Designing a Nanobody Interface Against a VapC-Family Toxin

The target is a type II toxin-antitoxin system toxin of the VapC family, from bacteria; the sequence shown may be a single domain of it. The binder is a nanobody, which reaches its target mainly through three loops, CDR1, CDR2 and CDR3. Structures and binding verdicts alike come from computation; nothing here has been measured in the laboratory.

Target sequence: MIYLLDTDTCVYWLRGHESVRQQINAIEPGNLAISIISVAELHYGADCSNRPEHNHEVVDDFVNGLTVLALKQPVARQFGEIKAKLRREGKL

Starting binder sequence: QVQLQESGGGLVQPGGSLRLSCAASGSDLSFPRMGWYRQPPGKQREWVATIVADWGKKYADSVKGRFAISRDNAKNTVYLQMNDLKPEDTAVYYCNAALLDLESWGQGTQVTVSS

Predicted complex (target, then binder):
């Protein structure tokens, strides 16, 4: 069974909360996944922080051990449609 | 207040082995990322190995196949098994534990590989 980690859970874990560590340790590593959107959000948080280089490195090492899922097709299609509309309107 | 204490360093001949340990204490925080760095004589500190949880292991090219990182999450302890040691592995070895916005370093343990 694949468990998809959301951004908030990842932040809670990366801040050292023991309850999240215990829940995650109960899951086989091959069953943990994170979306590429959550990865982007974690790196955005690192850029906004007081220690961006450190926090990027922590996020990189964390993500390196997880299965990263690509954007779902409906979301990727919607992104393409929005970008094309903005280009036609001269708003890019 | 988090304190990291390394142990297991020493003098060893080329081809020998050592096992380093690093225990985290002084906090109820859980460290998802722990690792090892080293500072060779007269050089800058360099990364050696990182572990995330029990499974996300990564090594510097210079130590791949010779060093193995592991951890005991219940004890907040990380280990570095060093095999087939070479004179260029001579350094002070530092334990590192990291969270978002927080990084802790140990005092270091000397590893000397000499014949």
């Amino acid at each position: 069974m694949i468990y998809l980690l959301d951004t908030d859970t990842c932040v809670y874990w990366l801040r050292g909360h023991e309850s999240v560590r215990q829940q995650i340790n109960a899951i086989e590593p091959g069953n943990l996944a994170i979306s590429i959107i959550s990865v982007a959000e974690l790196h955005y948080g690192a850029d906004c922080s007081n220690r961006p280089e450190h926090n990027h490195e922590v996020v990189d090492d964390f993500v390196n051990g997880l299965t990263v899922l690509a954007l779902k097709q409906p979301v990727a299609r919607q992104f393409g449609e929005i970008k094309a509309k903005l280009r036609r309107e001269g708003k890019l | 207040q988090v304190q990291l204490q390394e142990s297991g360093g020493g003098l060893v001949q080329p081809g020998g082995s050592l096992r380093l340990s690093c225990a985290a204490s002084g906090s109820d925080l859980s460290f998802p990322r722990m690792g090892w760095y080293r500072q060779p004589p007269g050089k800058q500190r360099e990364w050696v190995a990182t572990i995330v949880a029990d499974w996300g292991k990564k090594y510097a090219d210079s130590v791949k196949g010779r060093f193995a990182i592991s951890r005991d999450n219940a004890k907040n302890t990380v280990y570095l098994q060093m095999n087939d040691l070479k004179p260029e592995d001579t350094a002070v070895y530092y334990c590192n534990a990291a969270l978002l916005d927080l990084e802790s370093w140990g005092q270091g343990t000397q590893v000397t590989v000499s014949s």

The site poses a mixed chemical problem. Greasy target residues such as V11, W13, L14, V58 and F62 call for nonpolar partners. Around them lie positive charges (R15, R21, R51) and negative ones (E18, E57, D61), which call for opposite charges. In the starting model, L100 of the binder fills the greasy part, D101 pairs with R15, and R33 and K58 pair with D61. Each step below mutates the running best, the design that later mutations must beat.

1. The mutations are L100→M and D101→L, neighbours in CDR3. L100 packs against the target's V11, L14, R15, N55 and V58 and shares a backbone hydrogen bond with L14. D101 forms a salt bridge with R15 and hydrogen bonds to N55. L100→M plus D101→L and predicted binding to the target: sharply downward. The running best stays. The model finds no dependable placement for either new side chain. Leucine at 101 cannot offer R15 a negative charge, which may contribute, but the pair cannot be separated.

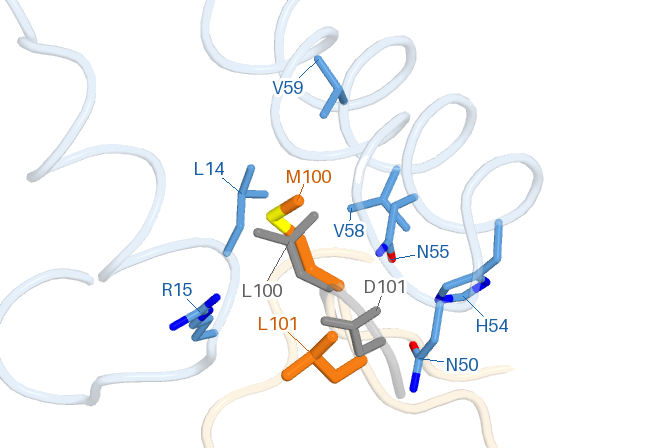
Close-up of L100→M and D101→L, old side chains gray, new ones orange, and target residues including L14, R15, N55 and V58 blue. Dashes in these pictures mark polar contacts in a single prediction; the discussion ignores those that don't recur across predictions.

2. The mutations are W55→I in CDR2 and L102→A in CDR3. W55 lies against the target's W13, P29, G65 and L66, while L102 uses only its backbone, in a hydrogen bond to H54. W55→I with L102→A leaves binding to the target unchanged, by the model's estimate, and is not carried forward. I55 keeps all of W55's contacts and adds F62, and A102 keeps the backbone bond. Elsewhere, L99 loses L14 and G16, and D101 loses its salt bridge with R15. Isoleucine is smaller than tryptophan but still greasy, which probably helps it stand in.

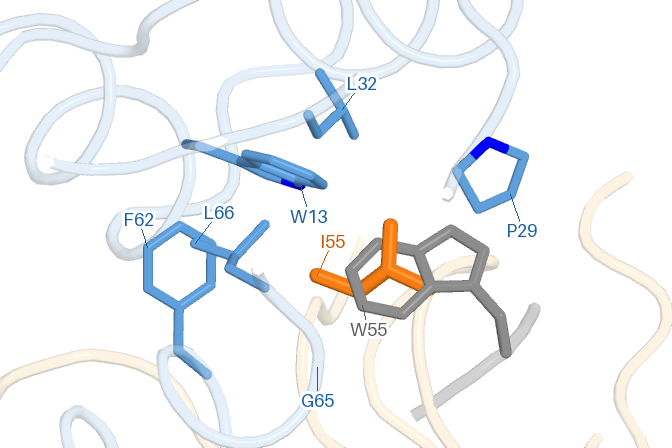
Close-up of W55→I, with target residues W13, P29, F62, G65 and L66.

3. The mutations are V52→R and G56→N, both in CDR2. V52 packs against the target's D61 and F62; G56 only grazes G65. V52→R with G56→N in the binder: likely a far poorer binder than the running best, which stays. Neither new residue settles into a reliable modelled position. An arginine might have been expected to suit D61, so charge alone does not account for the result, and the contacts offer no clear explanation.

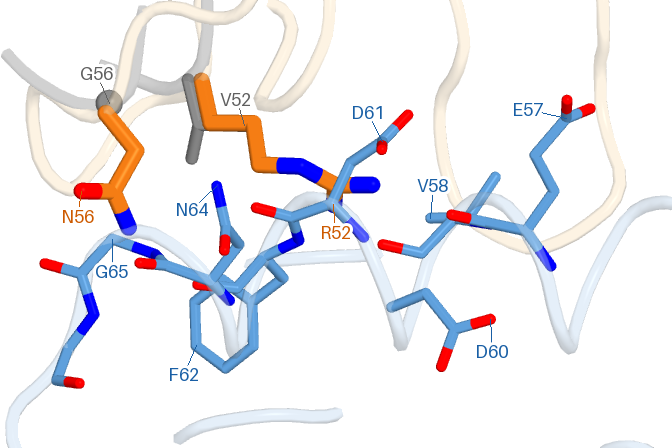
Close-up of V52→R and G56→N, laid onto the earlier design's pose, with target residues D61, F62 and G65.

4. The mutations are S30→K in CDR1 and A53→F in CDR2. S30 shares a backbone hydrogen bond with the target's G16, packs against E18 and R21, and hydrogen bonds to R21. A53 rests on W13. Per the model, S30→K with A53→F probably leaves recognition of the target intact; the running best stays. K30 keeps G16 and E18 but loses R21, plausibly because both side chains are positive. F53 keeps W13 and adds F62. Meanwhile R33 loses V58, and L99 loses L14 and G16.

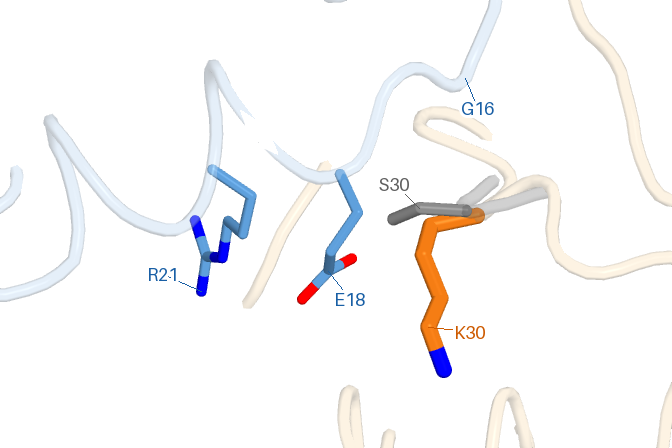
Close-up of S30→K, with target residues G16, E18 and R21.

5. The mutations are L99→E and E103→L, both in CDR3. L99 packs against the target's L14, R15 and G16 and makes a backbone hydrogen bond to H54; E103 packs against H54. L99→E plus E103→L and predicted binding to the target: sharply downward. The running best stays. Again the model gives no trustworthy position for the new residues. A glutamate near R15 looks reasonable on charge, so the contacts do not explain the loss, nor show which mutation matters more.

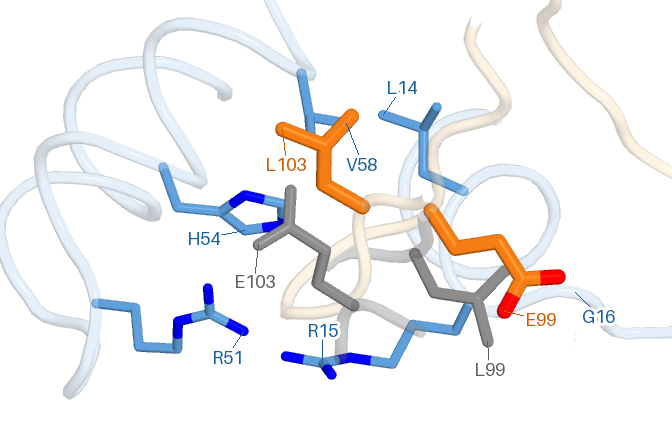
Close-up of L99→E and E103→L, with target residues L14, R15, R51 and H54.

6. The mutation is S30→V in CDR1, made alone. S30 has the same contacts as in step 4: G16, E18 and R21 of the target. S30→V leaves binding to the target unchanged, the model predicts, and the running best stays. V30 keeps the backbone bond to G16 and the packing on E18 but loses R21, since valine's side chain cannot hydrogen bond. R33 again loses V58, and L99 loses L14 and G16. The hydrogen bond to R21 therefore seems to be worth little here.

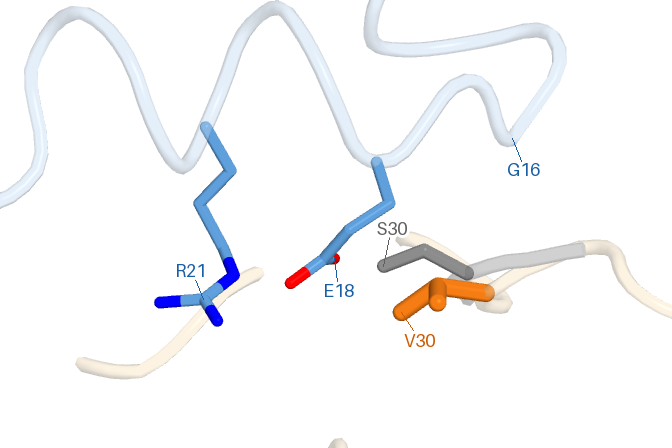
Close-up of S30→V, with target residues G16, E18 and R21.

7. The mutations are A98→Q and L100→S, both in CDR3. A98 lightly touches the target's H54 and V58. L100 sits among V11, L14, R15, N55 and V58, with its backbone bonded to L14. A98→Q with L100→S in the binder: likely a far poorer binder than the running best, which stays. The new residues have no dependable modelled placement. Serine is small and polar, a poor substitute for leucine among V11, L14 and V58, and this probably contributes; the share due to Q98 is unknown.

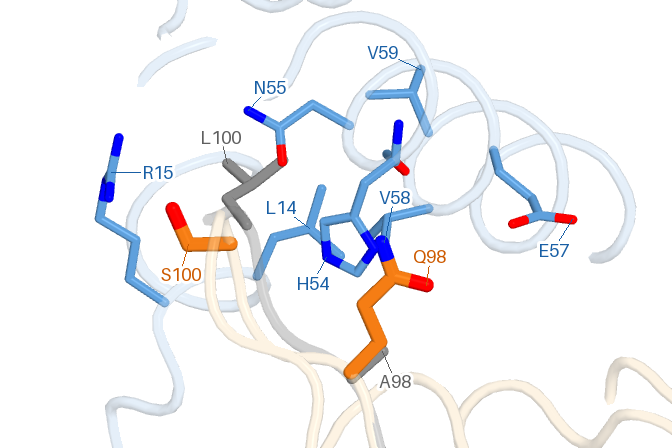
Close-up of A98→Q and L100→S, laid onto the earlier design's pose, with target residues L14, H54, N55 and V58.

8. The mutation is L99→R in CDR3. L99 packs against the target's L14, R15 and G16, and its backbone bonds to H54. Per the model, L99→R probably enhances recognition of the target, and R99 joins the running best. It keeps R15 and the backbone bond to H54 but gives up L14 and G16. In CDR1, L29 loses G16, while S30 loses its packing on R21 and exchanges its backbone-to-backbone bond with G16 for one from its side chain. The contacts do not explain the gain, particularly as R99 and R15 carry the same charge.

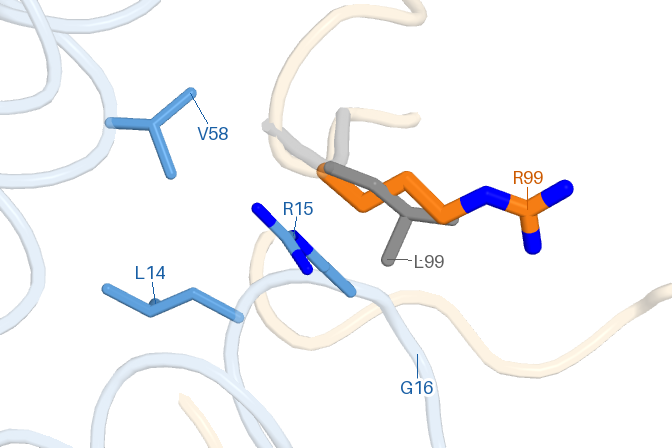
Close-up of L99→R, with target residues L14, R15, G16 and V58.

9. The mutation is D54→T in CDR2. D54 makes only slight contact with the target's N25. D54→T and predicted binding to the target: no change in direction. The running best keeps D54. T54 touches N25 just as lightly, so the swap of a charged side chain for a neutral one probably happens too far from the target to matter.

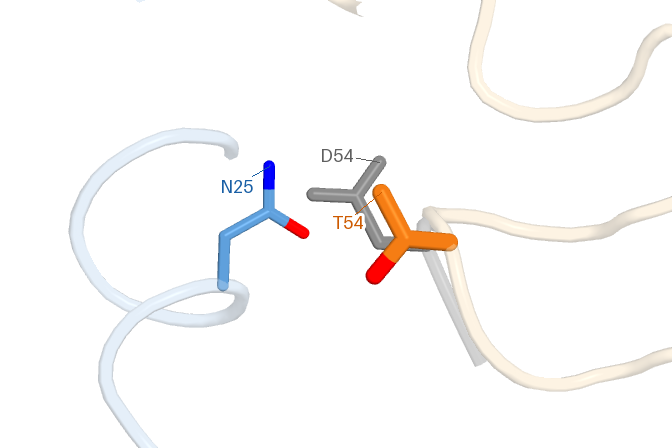
Close-up of D54→T, with target residue N25.

10. The mutations are S30→F in CDR1 and L102→E in CDR3. In the running best, S30 packs on the target's G16, and its side chain hydrogen bonds to G16's backbone and to E18 and R21. L102 contributes its backbone bond to H54. S30→F with L102→E strengthens binding to the target, according to the prediction, and both are carried forward. F30 packs against W13, G16 and R21, while E102 keeps the backbone bond. A salt bridge between D101 and R15 also appears. The large aromatic ring of F30 meeting W13 is a likely contributor, though the pair was not tested apart.

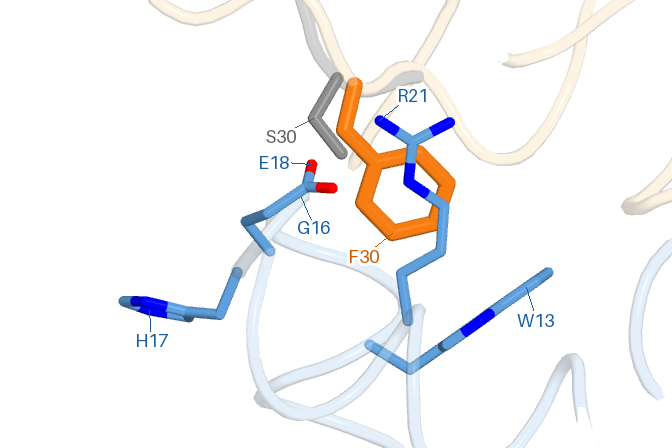
Close-up of S30→F, with target residues W13, G16, H17, E18 and R21.

11. The mutation is D54→T, now on the updated background. D54 here has no lasting contact with the target. D54→T in the binder: likely on par with the running best, which is kept. T54 finds no lasting contact either. N73, outside the three loops, gains a backbone hydrogen bond to R21, with no predicted benefit overall.

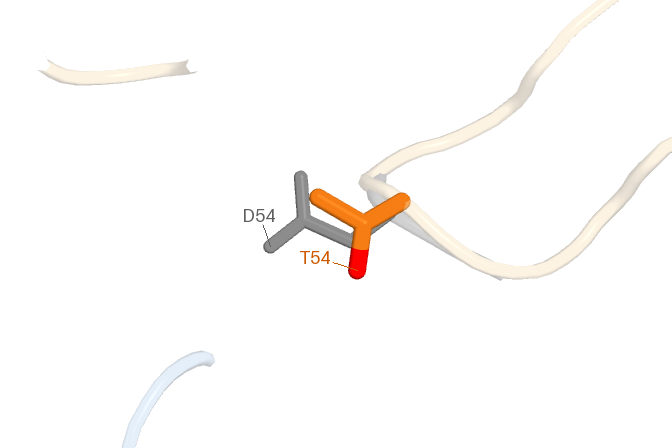
Close-up of D54→T, with no target residue near enough to be drawn.

12. The mutations are L29→G in CDR1 and E103→D in CDR3. L29 has no lasting target contact, while E103 forms a salt bridge with R51 and packs on H54. Per the model, L29→G with E103→D probably enhances recognition of the target, and both join the running best. D103 keeps both contacts, as its matching negative charge would suggest. G29 lightly touches G16 and E18, and neighbouring F30 gains a backbone bond to G16 and packing on H17 and E18. Which mutation matters more is unresolved.

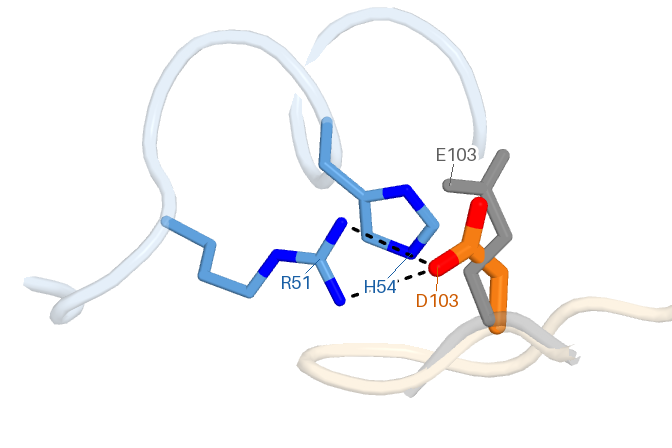
Close-up of E103→D, with target residues R51 and H54.

13. The mutations are P32→F in CDR1 and D54→T in CDR2. P32 packs against the target's W13 and L14; D54 has no lasting contact. P32→F plus D54→T and predicted binding to the target: downward. The running best stays. F32 keeps W13 and L14 and adds D61 and F62, and T54 brushes N25 and P29. But R33 loses V58, T50 loses D61 and V52 loses W13. The bulkier ring may be disturbing its neighbours.

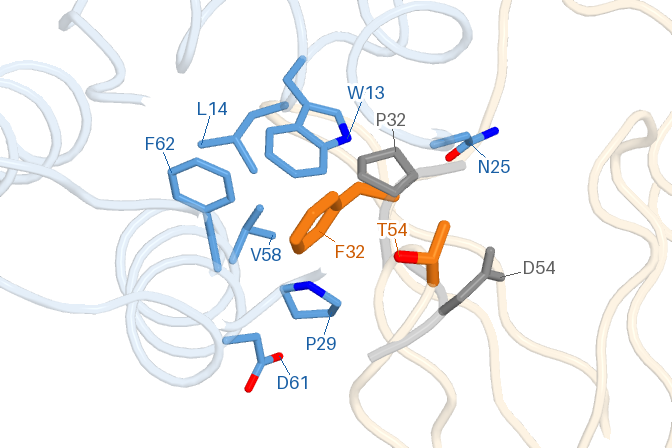
Close-up of P32→F and D54→T, with target residues W13, L14, D61 and F62.

14. The mutation is P32→F alone, replacing the proline that packs on the target's W13 and L14. P32→F weakens binding to the target, the model predicts, so P32 remains in the running best. F32 touches L14, D61 and F62 but not W13, which W55 now contacts. F30 loses E18, R33 loses V58 and T50 loses D61. With the mutation isolated, the same inference holds: the ring's size probably costs more nearby than its own contacts return.

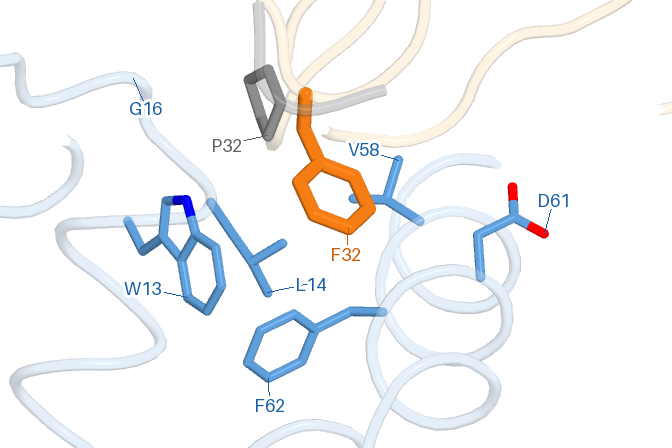
Close-up of P32→F, with target residues W13, L14, V58, D61 and F62.

15. The mutation is D54→T alone, at a CDR2 position with no lasting target contact. D54→T in the binder: likely on par with the running best, which keeps D54. T54 makes no lasting contact either, consistent with a side chain that plays little part in the interface.

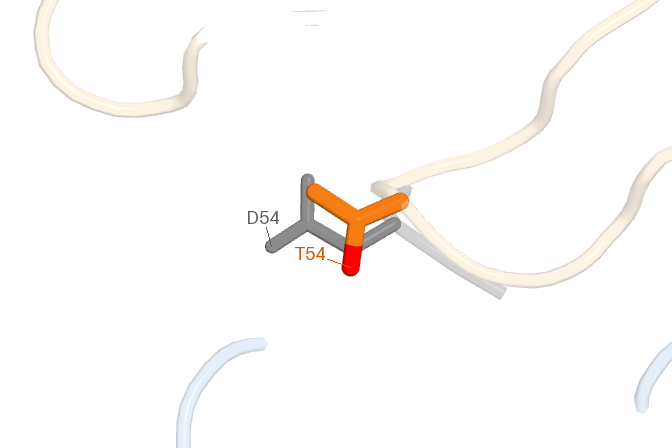
Close-up of D54→T, with no target residue near enough to be drawn.

16. The mutations are V52→G in CDR2 and D103→F in CDR3. V52 packs against the target's W13, D61 and F62; D103 forms a salt bridge with R51 and packs on H54. Per the model, V52→G with D103→F probably impairs recognition of the target, and the running best stays. G52 has no lasting contact, and F103 keeps H54 but loses R51. L100 also loses V11. New bonds from R33 to E57 and from W55 to F62's backbone do not make up for this. Glycine lacks a side chain to pack and phenylalanine lacks a charge for R51, so both may contribute.

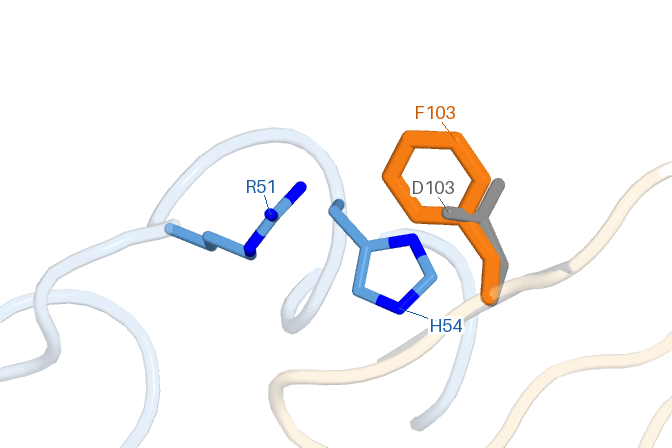
Close-up of D103→F, with target residues R51 and H54.

The overall best is the design from step 12, carrying L29→G, S30→F, L99→R, L102→E and E103→D. It is predicted to bind far better than the starting design, and its modelled interface is confident.

Final binder sequence: QVQLQESGGGLVQPGGSLRLSCAASGSDGFFPRMGWYRQPPGKQREWVATIVADWGKKYADSVKGRFAISRDNAKNTVYLQMNDLKPEDTAVYYCNAARLDEDSWGQGTQVTVSS

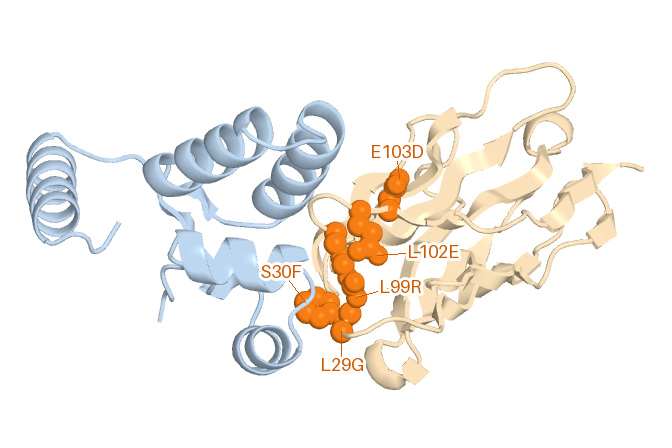
The whole final complex, target pale blue and binder pale orange, with the side chains that differ from the start as orange spheres.

What this target wants from a binder

The predictions favor a greasy CDR3 centre: keep leucine at 100, among V11, L14 and V58. Both replacements, methionine and serine, came with large predicted losses, though each had a partner mutation. Keep D101, which bonds to N55; its only replacement, leucine, was also tested in a pair.

At 99, arginine is favored on its own evidence, though the contacts do not say why. At 103, an acid suits R51, and aspartate belongs to the best design; leucine and phenylalanine appeared only in losing pairs. Position 102 works through its backbone, so its side chain looks flexible.

In CDR1, an aromatic at 30 is favored for reaching W13 and G16, while lysine and valine gave no predicted gain. Keep the compact proline at 32, because phenylalanine is predicted to weaken binding even alone. In CDR2, valine at 52 suits W13 and F62; arginine and glycine there both came in losing pairs. Position 55 wants a broad greasy side chain, and isoleucine seems tolerable. R33 and K58 supply positive charge for D61 and are best left alone, though neither was tested.

Avoid spending effort on D54, where threonine alone changed nothing on three backgrounds. Above all, avoid judging a mutation by its own new contacts: F32 gained some and was still predicted to be worse.